# Designing a minibinder against a Ferrimonas DUF2787 protein

A tyrosine on a loop of the target lies against side chains from two helices of the starting binder. Beside it are strands carrying a glutamate, and farther along the site is a helix that mixes leucines with polar and aromatic residues. The target is a DUF2787 family protein from an unclassified Ferrimonas, possibly one domain of it, and the binder is a 94-residue miniprotein.

Target sequence: MTQIAHIDTTGLPFRLKLSLLRQLEFHLAEVLRTWPSSTSLTLNYRDPSYSSATGGYHPVEIRLERYGAKGSWRLCYITDFAYFGDGPHVELAKELDFDFTSGVGYQAYAGEHPIRRCLQLFRLWEANFLHYLSNGVYQMQSSIDCPHQN

Starting binder: MTLKEILAEAKKGYENIDADRLMELREELAKMAEKEEELDSLERIDDTVTYLFFMLLTMPGKIPEEHKKKAFEVVKKVEKLRKEAEKKTGRKSR

Backbone model:
């Protein structure tokens, strides 16, 4: 039985572009075909060629949770990652975070801010993500539960 | 160069602006902020310098971490100027 996936955006501080919402609902529906009883999941988008040496498209993680036992899904957070450091000390770490559940936005170096101050950053991220997604730069992977966020 | 022109150039996106150009625009914003006394103008400069910093963070190419650090120093400098102007008016930042 194919599930219809619907993300309820009521109460979000930012209005999502329709194309973003449709892409997320499409990927959510694909995951639910495998795990139809899931109430929480994470979508991971990765450019397999991204490296600290050459750059590339930053990995993105998006968390979705079902609103109530029989409700629509909610967008919990969007996280963007980047490589930091040089040589042997290079690591992949959180660069941007839009935590809709807590109402906090995060940027590397700048730290945390009320998410409402992050509208311009979100619009920039959203436009980039949609452009890159349409160009096929990502491989998408999903997980039902990840108690350790990379 | 005006704030409107800087923002318009930046909003053309990464196909039309690279990291070096962003760093140049960052310096222009810093100069503008040093001369600015009005809170509303400082708020717009603060928003713009923050936007350029976000562009630098989200660029797909290889970006030297030193560029990101220097850009953030400007963000902090402009924020300090804005907050000082807020105290003079008794108004909180948005």
């Amino acid at each position: 039985m194919t599930q219809i996936a619907h993300i309820d955006t009521t109460g979000l501080p930012f209005r999502l572009k329709l194309s973003l919402l449709r892409q997320l609902e499409f990927h959510l529906a694909e995951v639910l075909r495998t795990w139809p009883s899931s109430t929480s999941l994470t979508l991971n988008y990765r450019d397999p060629s991204y490296s600290s040496a050459t750059g590339g498209y930053h990995p993105v993680e998006i968390r979705l949770e079902r609103y109530g036992a029989k409700g629509s899904w909610r967008l919990c957070y969007i996280t963007d990652f980047a490589y930091f450091g040089d040589g042997p000390h290079v690591e992949l770490a959180k660069e941007l975070d839009f935590d809709f559940t807590s109402g906090v936005g995060y940027q590397a170096y700048a730290g945390e801010h009320p998410i409402r101050r992050c509208l311009q950053l979100f619009r920039l991220w959203e436009a980039n993500f949609l452009h890159y997604l349409s160009n096929g730069v990502y491989q998408m992977q999903s997980s039902i539960d990840c108690p350790h966020q990379n | 160069m005006t704030l409107k022109e800087i923002l318009a150039e930046a909003k053309k996106g990464y196909e039309n602006i690279d990291a070096d150009r962003l760093m140049e625009l960052r310096e222009e914003l810093a100069k503008m902020a040093e001369k600015e006394e009005e809170l509303d103008s400082l708020e717009r400069i603060d928003d713009t310098v923050t936007y350029l910093f976000f562009m630098l963070l989200t660029m797909p190419g290889k970006i030297p971490e030193e560029h990101k650090k220097k850009a953030f120093e400007v963000v902090k400098k402009v924020e300090k100027l804005r907050k000082e102007a807020e105290k003079k008016t008794g108004r909180k930042s948005r």

All structures and outcomes here are computed predictions, not laboratory measurements. Each round tests a swap in the binder against the incumbent, the best design so far.

## Round 1: p.Phe53Asn

Binder Phe53, in helix 3, rests against that loop tyrosine, target Tyr109. Replacing it with asparagine is predicted to impair binding severely. The variant has no reliable placement on the target, so new contacts cannot be assigned. A small polar amide probably cannot replace the ring's broad nonpolar face. The starting design remains the incumbent.

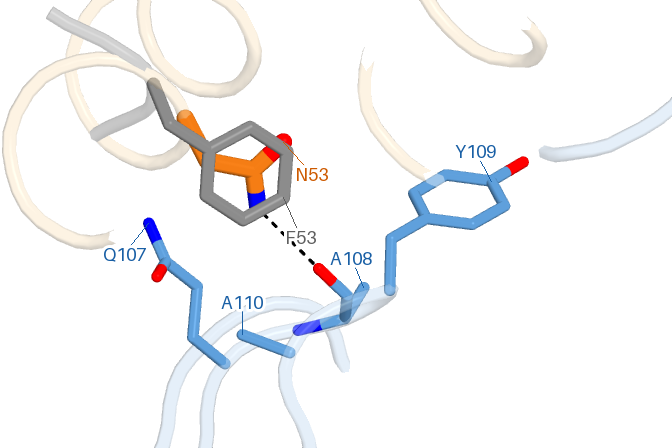
The p.Phe53Asn swap near target Gln107 to Ala110, with the old side chain gray, the new one orange and target residues blue. In every panel, a dashed line is a polar contact in that particular model; only those that persist from model to model count as bonds in the text.

## Round 2: p.Pro64Ala

Binder Pro64 sits in the loop before helix 4 and makes no lasting contact with the target. Alanine here is predicted to improve binding, and this design becomes the incumbent. Ala64 makes no lasting contact either, so contacts do not explain the gain. Removing proline's backbone constraint may let the loop settle differently.

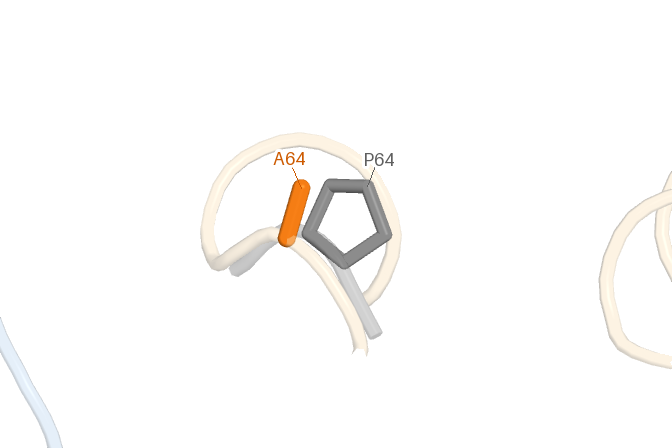
The p.Pro64Ala swap, with no target residue close enough to draw.

## Round 3: p.Lys68Gln

Binder Lys68, in helix 4, lies against target Tyr109. With glutamine, predicted affinity decreases sharply, and lysine stays. Gln68 still touches Tyr109, but it is uncharged. Lys68 forms a salt bridge with target Glu95 in the starting design, so although that bridge is not seen in the incumbent, losing the positive charge is a plausible cause.

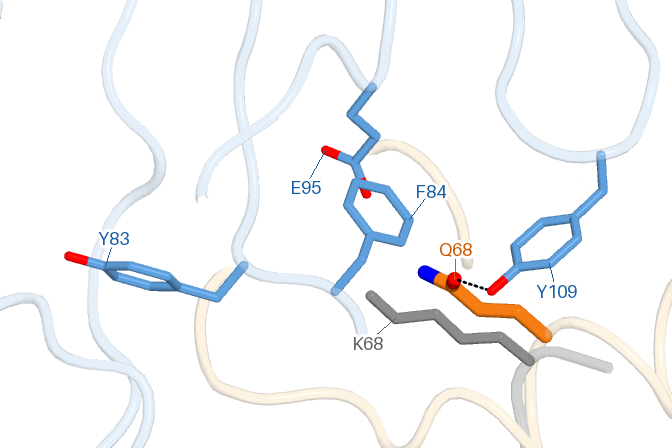
The p.Lys68Gln swap beside target Tyr83, Phe84, Glu95 and Tyr109.

## Round 4: p.Pro60Lys

Binder Pro60, in the loop after helix 3, sits against target Tyr57. Lysine is predicted to weaken binding and is not kept. The Tyr57 contact survives, but a compact, rigid proline may fit that aromatic ring and hold the loop better than a flexible lysine does.

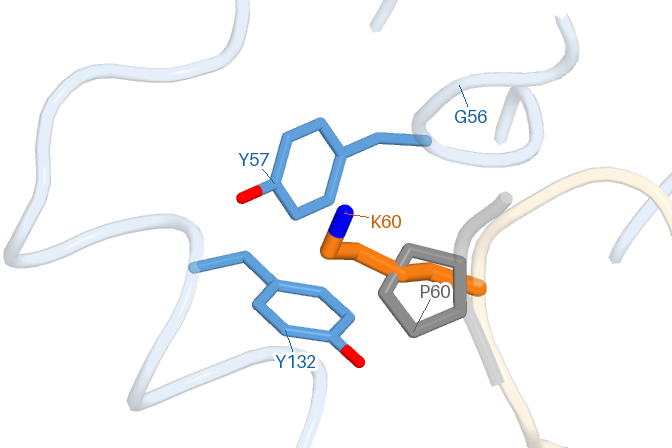
The p.Pro60Lys swap near target Gly56, Tyr57 and Tyr132.

## Round 5: p.Glu65Leu

Binder Glu65, at the start of helix 4, hydrogen-bonds to target Tyr109. The predicted effect of leucine is strongly negative, so the incumbent stands. Leu65 only grazes target Gly85, while binder Tyr14 gains a contact with target Leu124. A hydrocarbon side chain cannot accept a hydrogen bond, which likely accounts for the loss.

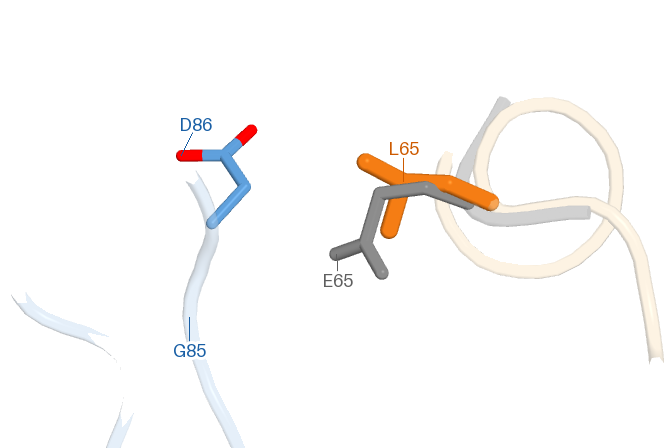
The p.Glu65Leu swap near target Gly85 and Asp86, with the old binder superimposed on the new pose.

## Round 6: p.Lys62Ser

Binder Lys62, a loop residue, leans on target Ala53. Serine is predicted to be deleterious, and the swap is dropped. Yet Ser62 hydrogen-bonds to the backbone of target Ser52 and Ala53 and touches Thr54. These contacts do not explain the outcome, and they show that added hydrogen bonds need not make a better design.

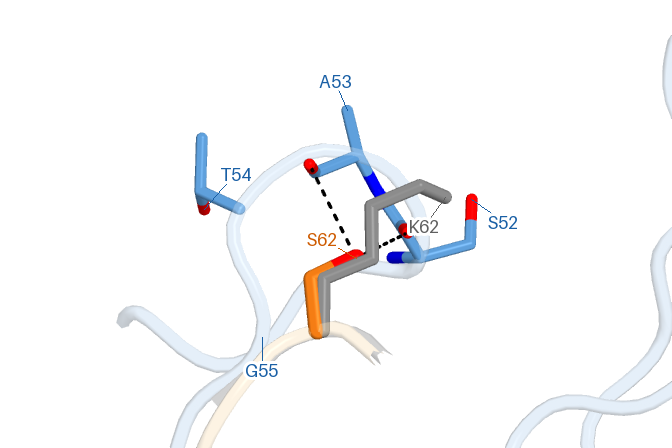
The p.Lys62Ser swap beside the target loop from Ser52 to Gly55.

## Round 7: p.Phe53Thr

Threonine now replaces binder Phe53, the ring that lies on target Tyr109. Predicted affinity falls steeply, and phenylalanine stays. No dependable bound arrangement emerges. Threonine is short and branches close to the backbone, so it probably covers too little of the tyrosine and suits the helix less well.

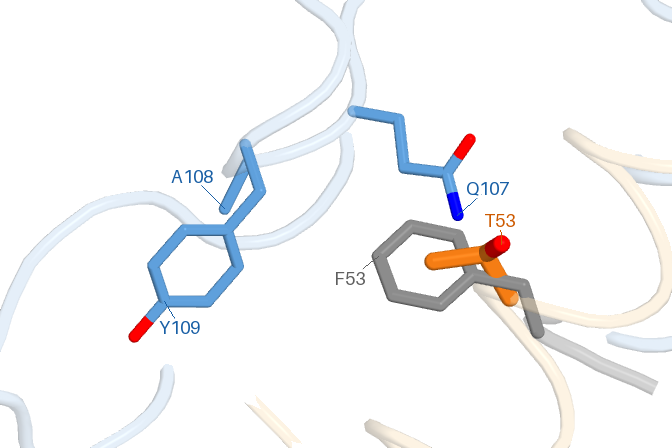
The p.Phe53Thr swap near target Gln107, Ala108 and Tyr109.

## Round 8: p.Phe53Leu

Here binder Phe53, still in contact with target Tyr109, becomes leucine. This swap is predicted to weaken binding greatly and is discarded. Again the binder's position is uncertain. Since leucine is nonpolar and comfortable in a helix, the results at this position together suggest that hydrophobicity is not enough: the size or flatness of the ring matters.

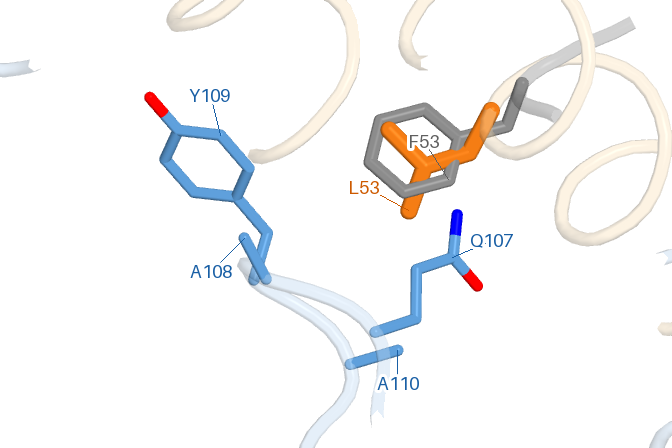
The p.Phe53Leu swap near target Gln107, Ala108, Tyr109 and Ala110.

## Round 9: p.Phe54Gln

Binder Phe54, in helix 3, touches target Gln107, Gln120 and Leu121. With glutamine, predicted affinity increases, and the swap joins Ala64 in the incumbent. Gln54 keeps the Leu121 contact and hydrogen-bonds to Gln120, while binder Glu15 gains a hydrogen bond to target His131. This patch is partly polar, so an amide on a short hydrocarbon stem likely matches it better than a ring.

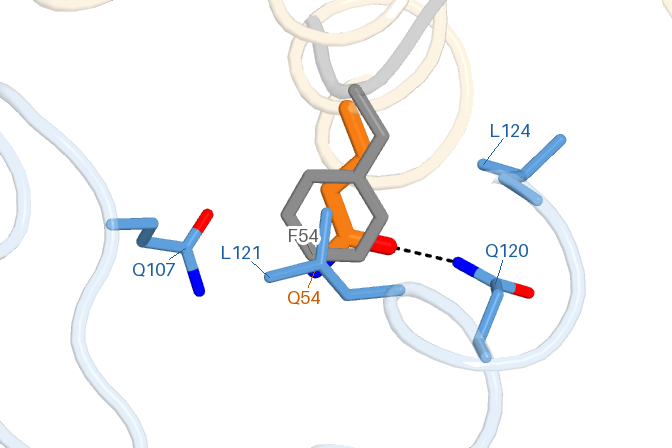
The p.Phe54Gln swap among target Gln107, Gln120, Leu121 and Leu124.

## Round 10: p.Ala85Gln

Binder Ala85, far along helix 4, has no persistent target partner. Glutamine is predicted to be beneficial and is carried forward with Gln54 and Ala64. Gln85 also stays clear of the target, but contacts shift elsewhere. Binder Tyr14 hydrogen-bonds to target His131 in place of Glu15, and binder Thr58 meets target Trp125 and bonds through its backbone to Tyr132. The effect seems indirect, perhaps a small change in how the binder sits.

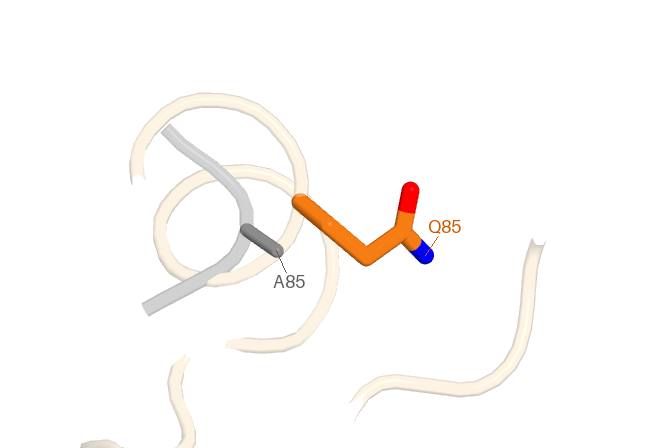
The p.Ala85Gln swap, with no target residue near enough to show.

## Round 11: p.Tyr51Val

Binder Tyr51, in helix 3, spans target Gln120 and Leu124. Valine is predicted to impair binding heavily, so tyrosine is retained. Val51 reaches only Gln120. Binder Tyr14 trades its hydrogen bond to target His131 for bonds to Asn128 and Tyr132, among other shifts. The shorter side chain probably leaves a gap over Leu124 that these rearrangements cannot offset.

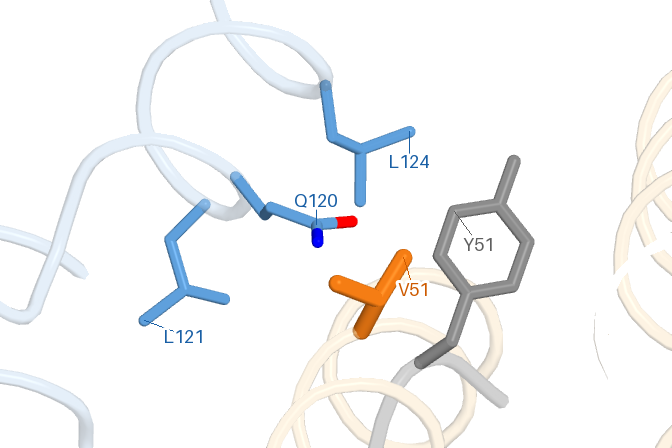
The p.Tyr51Val swap beside target Gln120, Leu121 and Leu124.

## Round 12: p.Met55Arg

Binder Met55, one helical turn on, also contacts target Leu124. Arginine has a large negative predicted effect and is set aside. Arg55 still touches Leu124, and binder Thr58 gains a hydrogen bond to target Asn128. However, Thr58 loses target Trp125, and binder Tyr14 and Glu15 lose their contacts with His131. A bulky charged group probably fits poorly against this nonpolar spot.

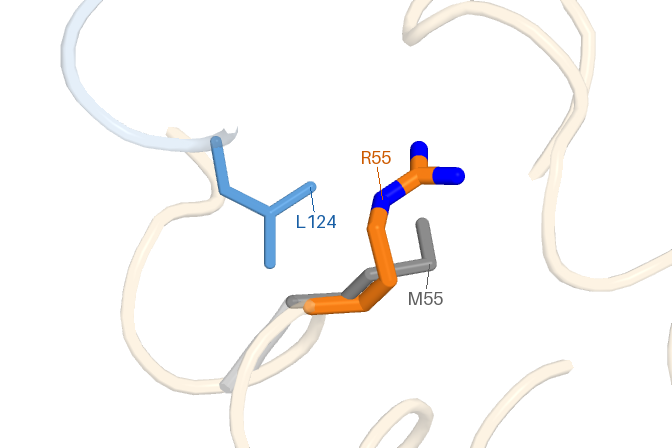
The p.Met55Arg swap next to target Leu124.

## Round 13: p.Phe72Tyr

Binder Phe72, in helix 4, lies over target Tyr109 and Ala110. Predicted affinity decreases with tyrosine, leaving the incumbent unchanged. Tyr72 keeps both contacts, but its hydroxyl finds no hydrogen-bond partner on the target. Elsewhere some contacts form, while binder Leu57 loses target Leu96 and binder Thr58 loses Leu124. The hydroxyl may nudge the binder away from those leucines.

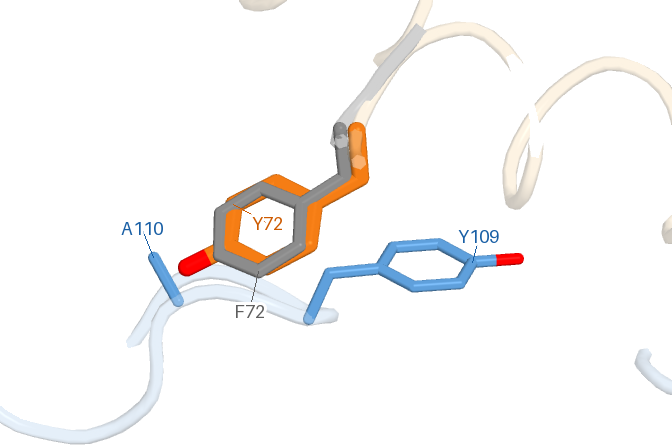
The p.Phe72Tyr swap beside target Tyr109 and Ala110.

## Round 14: p.Lys68Arg

In the present incumbent, binder Lys68 forms a salt bridge with target Glu95 and rests on Tyr109. Arginine is predicted to be neutral, and lysine stays. Arg68 preserves both interactions, while several hydrogen bonds come and go elsewhere. Either long, positive side chain appears able to run along the ring and meet the glutamate.

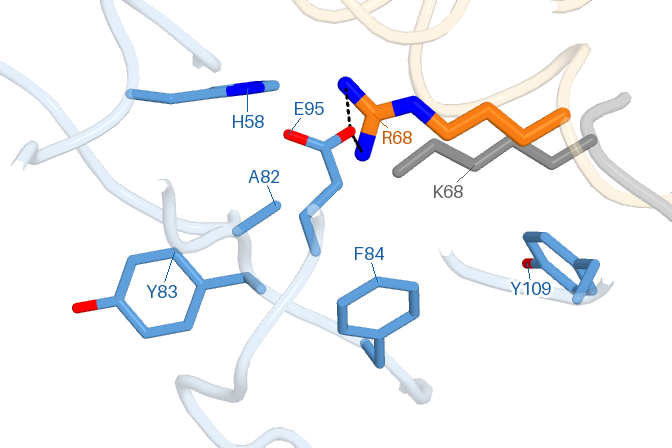
The p.Lys68Arg swap with target Glu95, Tyr109 and neighbors including His58 and Phe84.

## Round 15: p.Lys68Asp

Aspartate next replaces binder Lys68, the partner of target Glu95 and Tyr109. The swap is predicted to be highly deleterious and is not adopted. Asp68 touches Tyr109, but the salt bridge is gone and its negative charge probably repels Glu95. Every residue tried here contacts the tyrosine, so positive charge best explains which ones are tolerated.

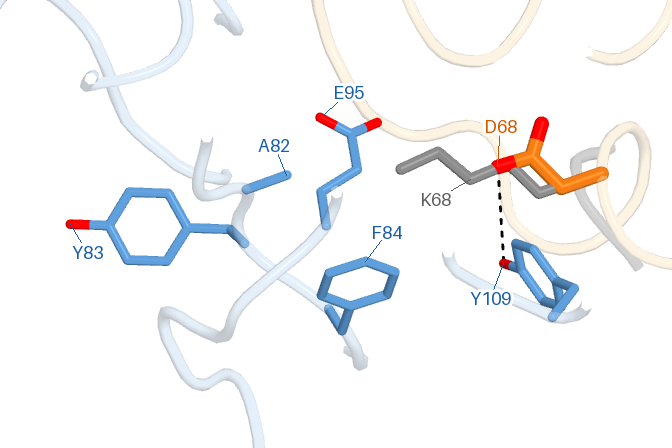
The p.Lys68Asp swap near target Ala82, Tyr83, Phe84, Glu95 and Tyr109.

## Round 16: p.Tyr14Phe

Binder Tyr14, in a loop, touches target Asn128 and Tyr132 and hydrogen-bonds to His131. Phenylalanine is predicted to weaken binding, so tyrosine remains. Phe14 keeps only the Asn128 contact, and binder Glu15 takes over hydrogen bonding to His131. The hydroxyl likely helps seat the ring among these polar groups, though that particular bond also disappears in round 14 without a predicted cost.

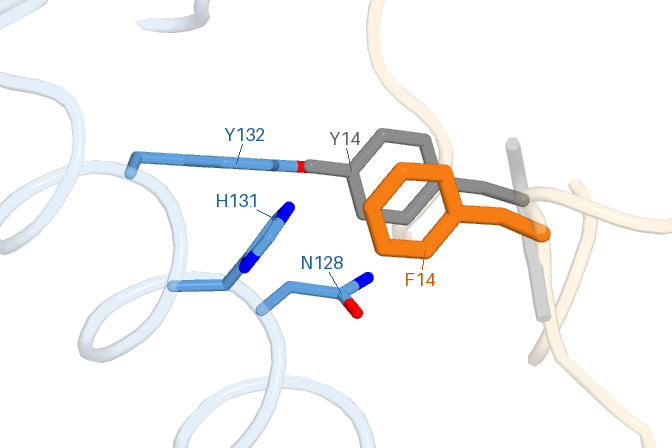
The p.Tyr14Phe swap beside target Asn128, His131 and Tyr132.

## Round 17: p.Glu65Lys

Binder Glu65 now hydrogen-bonds to the backbone of target Gly85. With lysine, predicted affinity drops sharply, and glutamate stays. Lys65 forms a salt bridge with target Asp86, but the Gly85 bond is lost. Binder Tyr14 also loses its bond to target His131, and binder Thr58 parts from Leu124 and Trp125. Neither lysine nor leucine has a side chain that accepts hydrogen bonds, which may explain both outcomes.

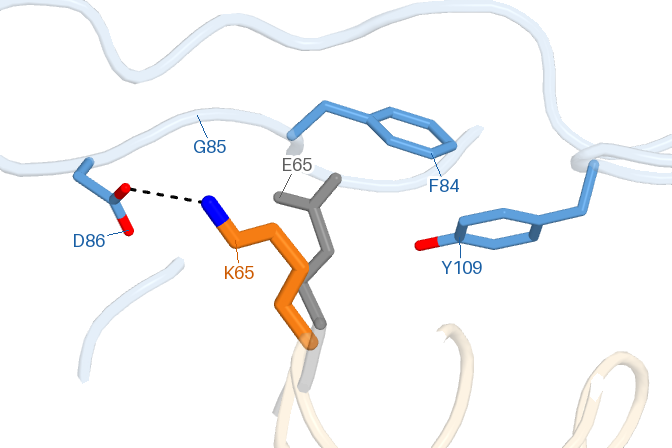
The p.Glu65Lys swap near target Phe84, Gly85, Asp86 and Tyr109.

## The resulting design

The best design overall comes from round 10 and carries p.Phe54Gln/p.Pro64Ala/p.Ala85Gln. It is predicted to bind much more strongly than the starting design, and its interface is modelled with confidence.

Final binder: MTLKEILAEAKKGYENIDADRLMELREELAKMAEKEEELDSLERIDDTVTYLFQMLLTMPGKIAEEHKKKAFEVVKKVEKLRKEQEKKTGRKSR

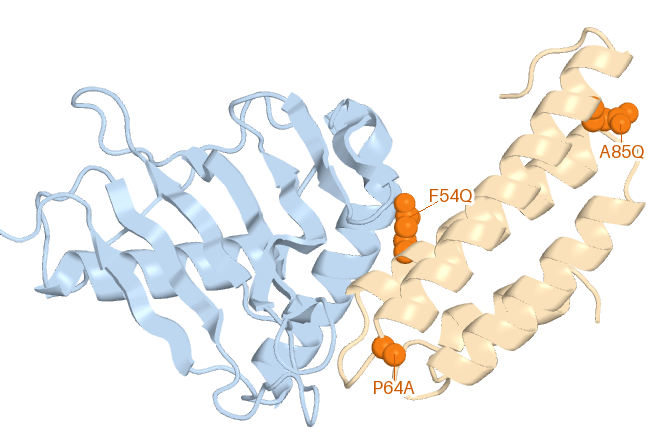
The whole final complex, with the target pale blue, the binder pale orange and side chains that differ from the start as orange spheres.

## What this target wants from a binder

Around target Tyr109, the predictions favor phenylalanine at binder positions 53 and 72, and lysine or arginine at 68 to pair with target Glu95. They also favor glutamate at binder position 65, apparently as an acceptor for the target's Gly85 backbone or Tyr109. Binder Leu57 adds packing here but is untested.

Along the target helix, they favor a large ring at binder position 51 and nonpolar methionine at 55, both on Leu124, with glutamine at 54 to meet Gln120. Binder Tyr14 suits target Asn128, His131 and Tyr132, with the untested Thr58 supplying further contacts nearby. In the binder's loop, Pro60 and Lys62 are preferred to the alternatives tried. Binder Ala64 and Gln85 are predicted to help without steady contacts of their own.

The predictions argue most strongly against shrinking the binder's rings at 51 or 53, putting arginine at 55, replacing the acceptor at 65, or removing the positive charge at 68. Adding a hydroxyl at 72 or removing the one at 14 carries a smaller predicted cost.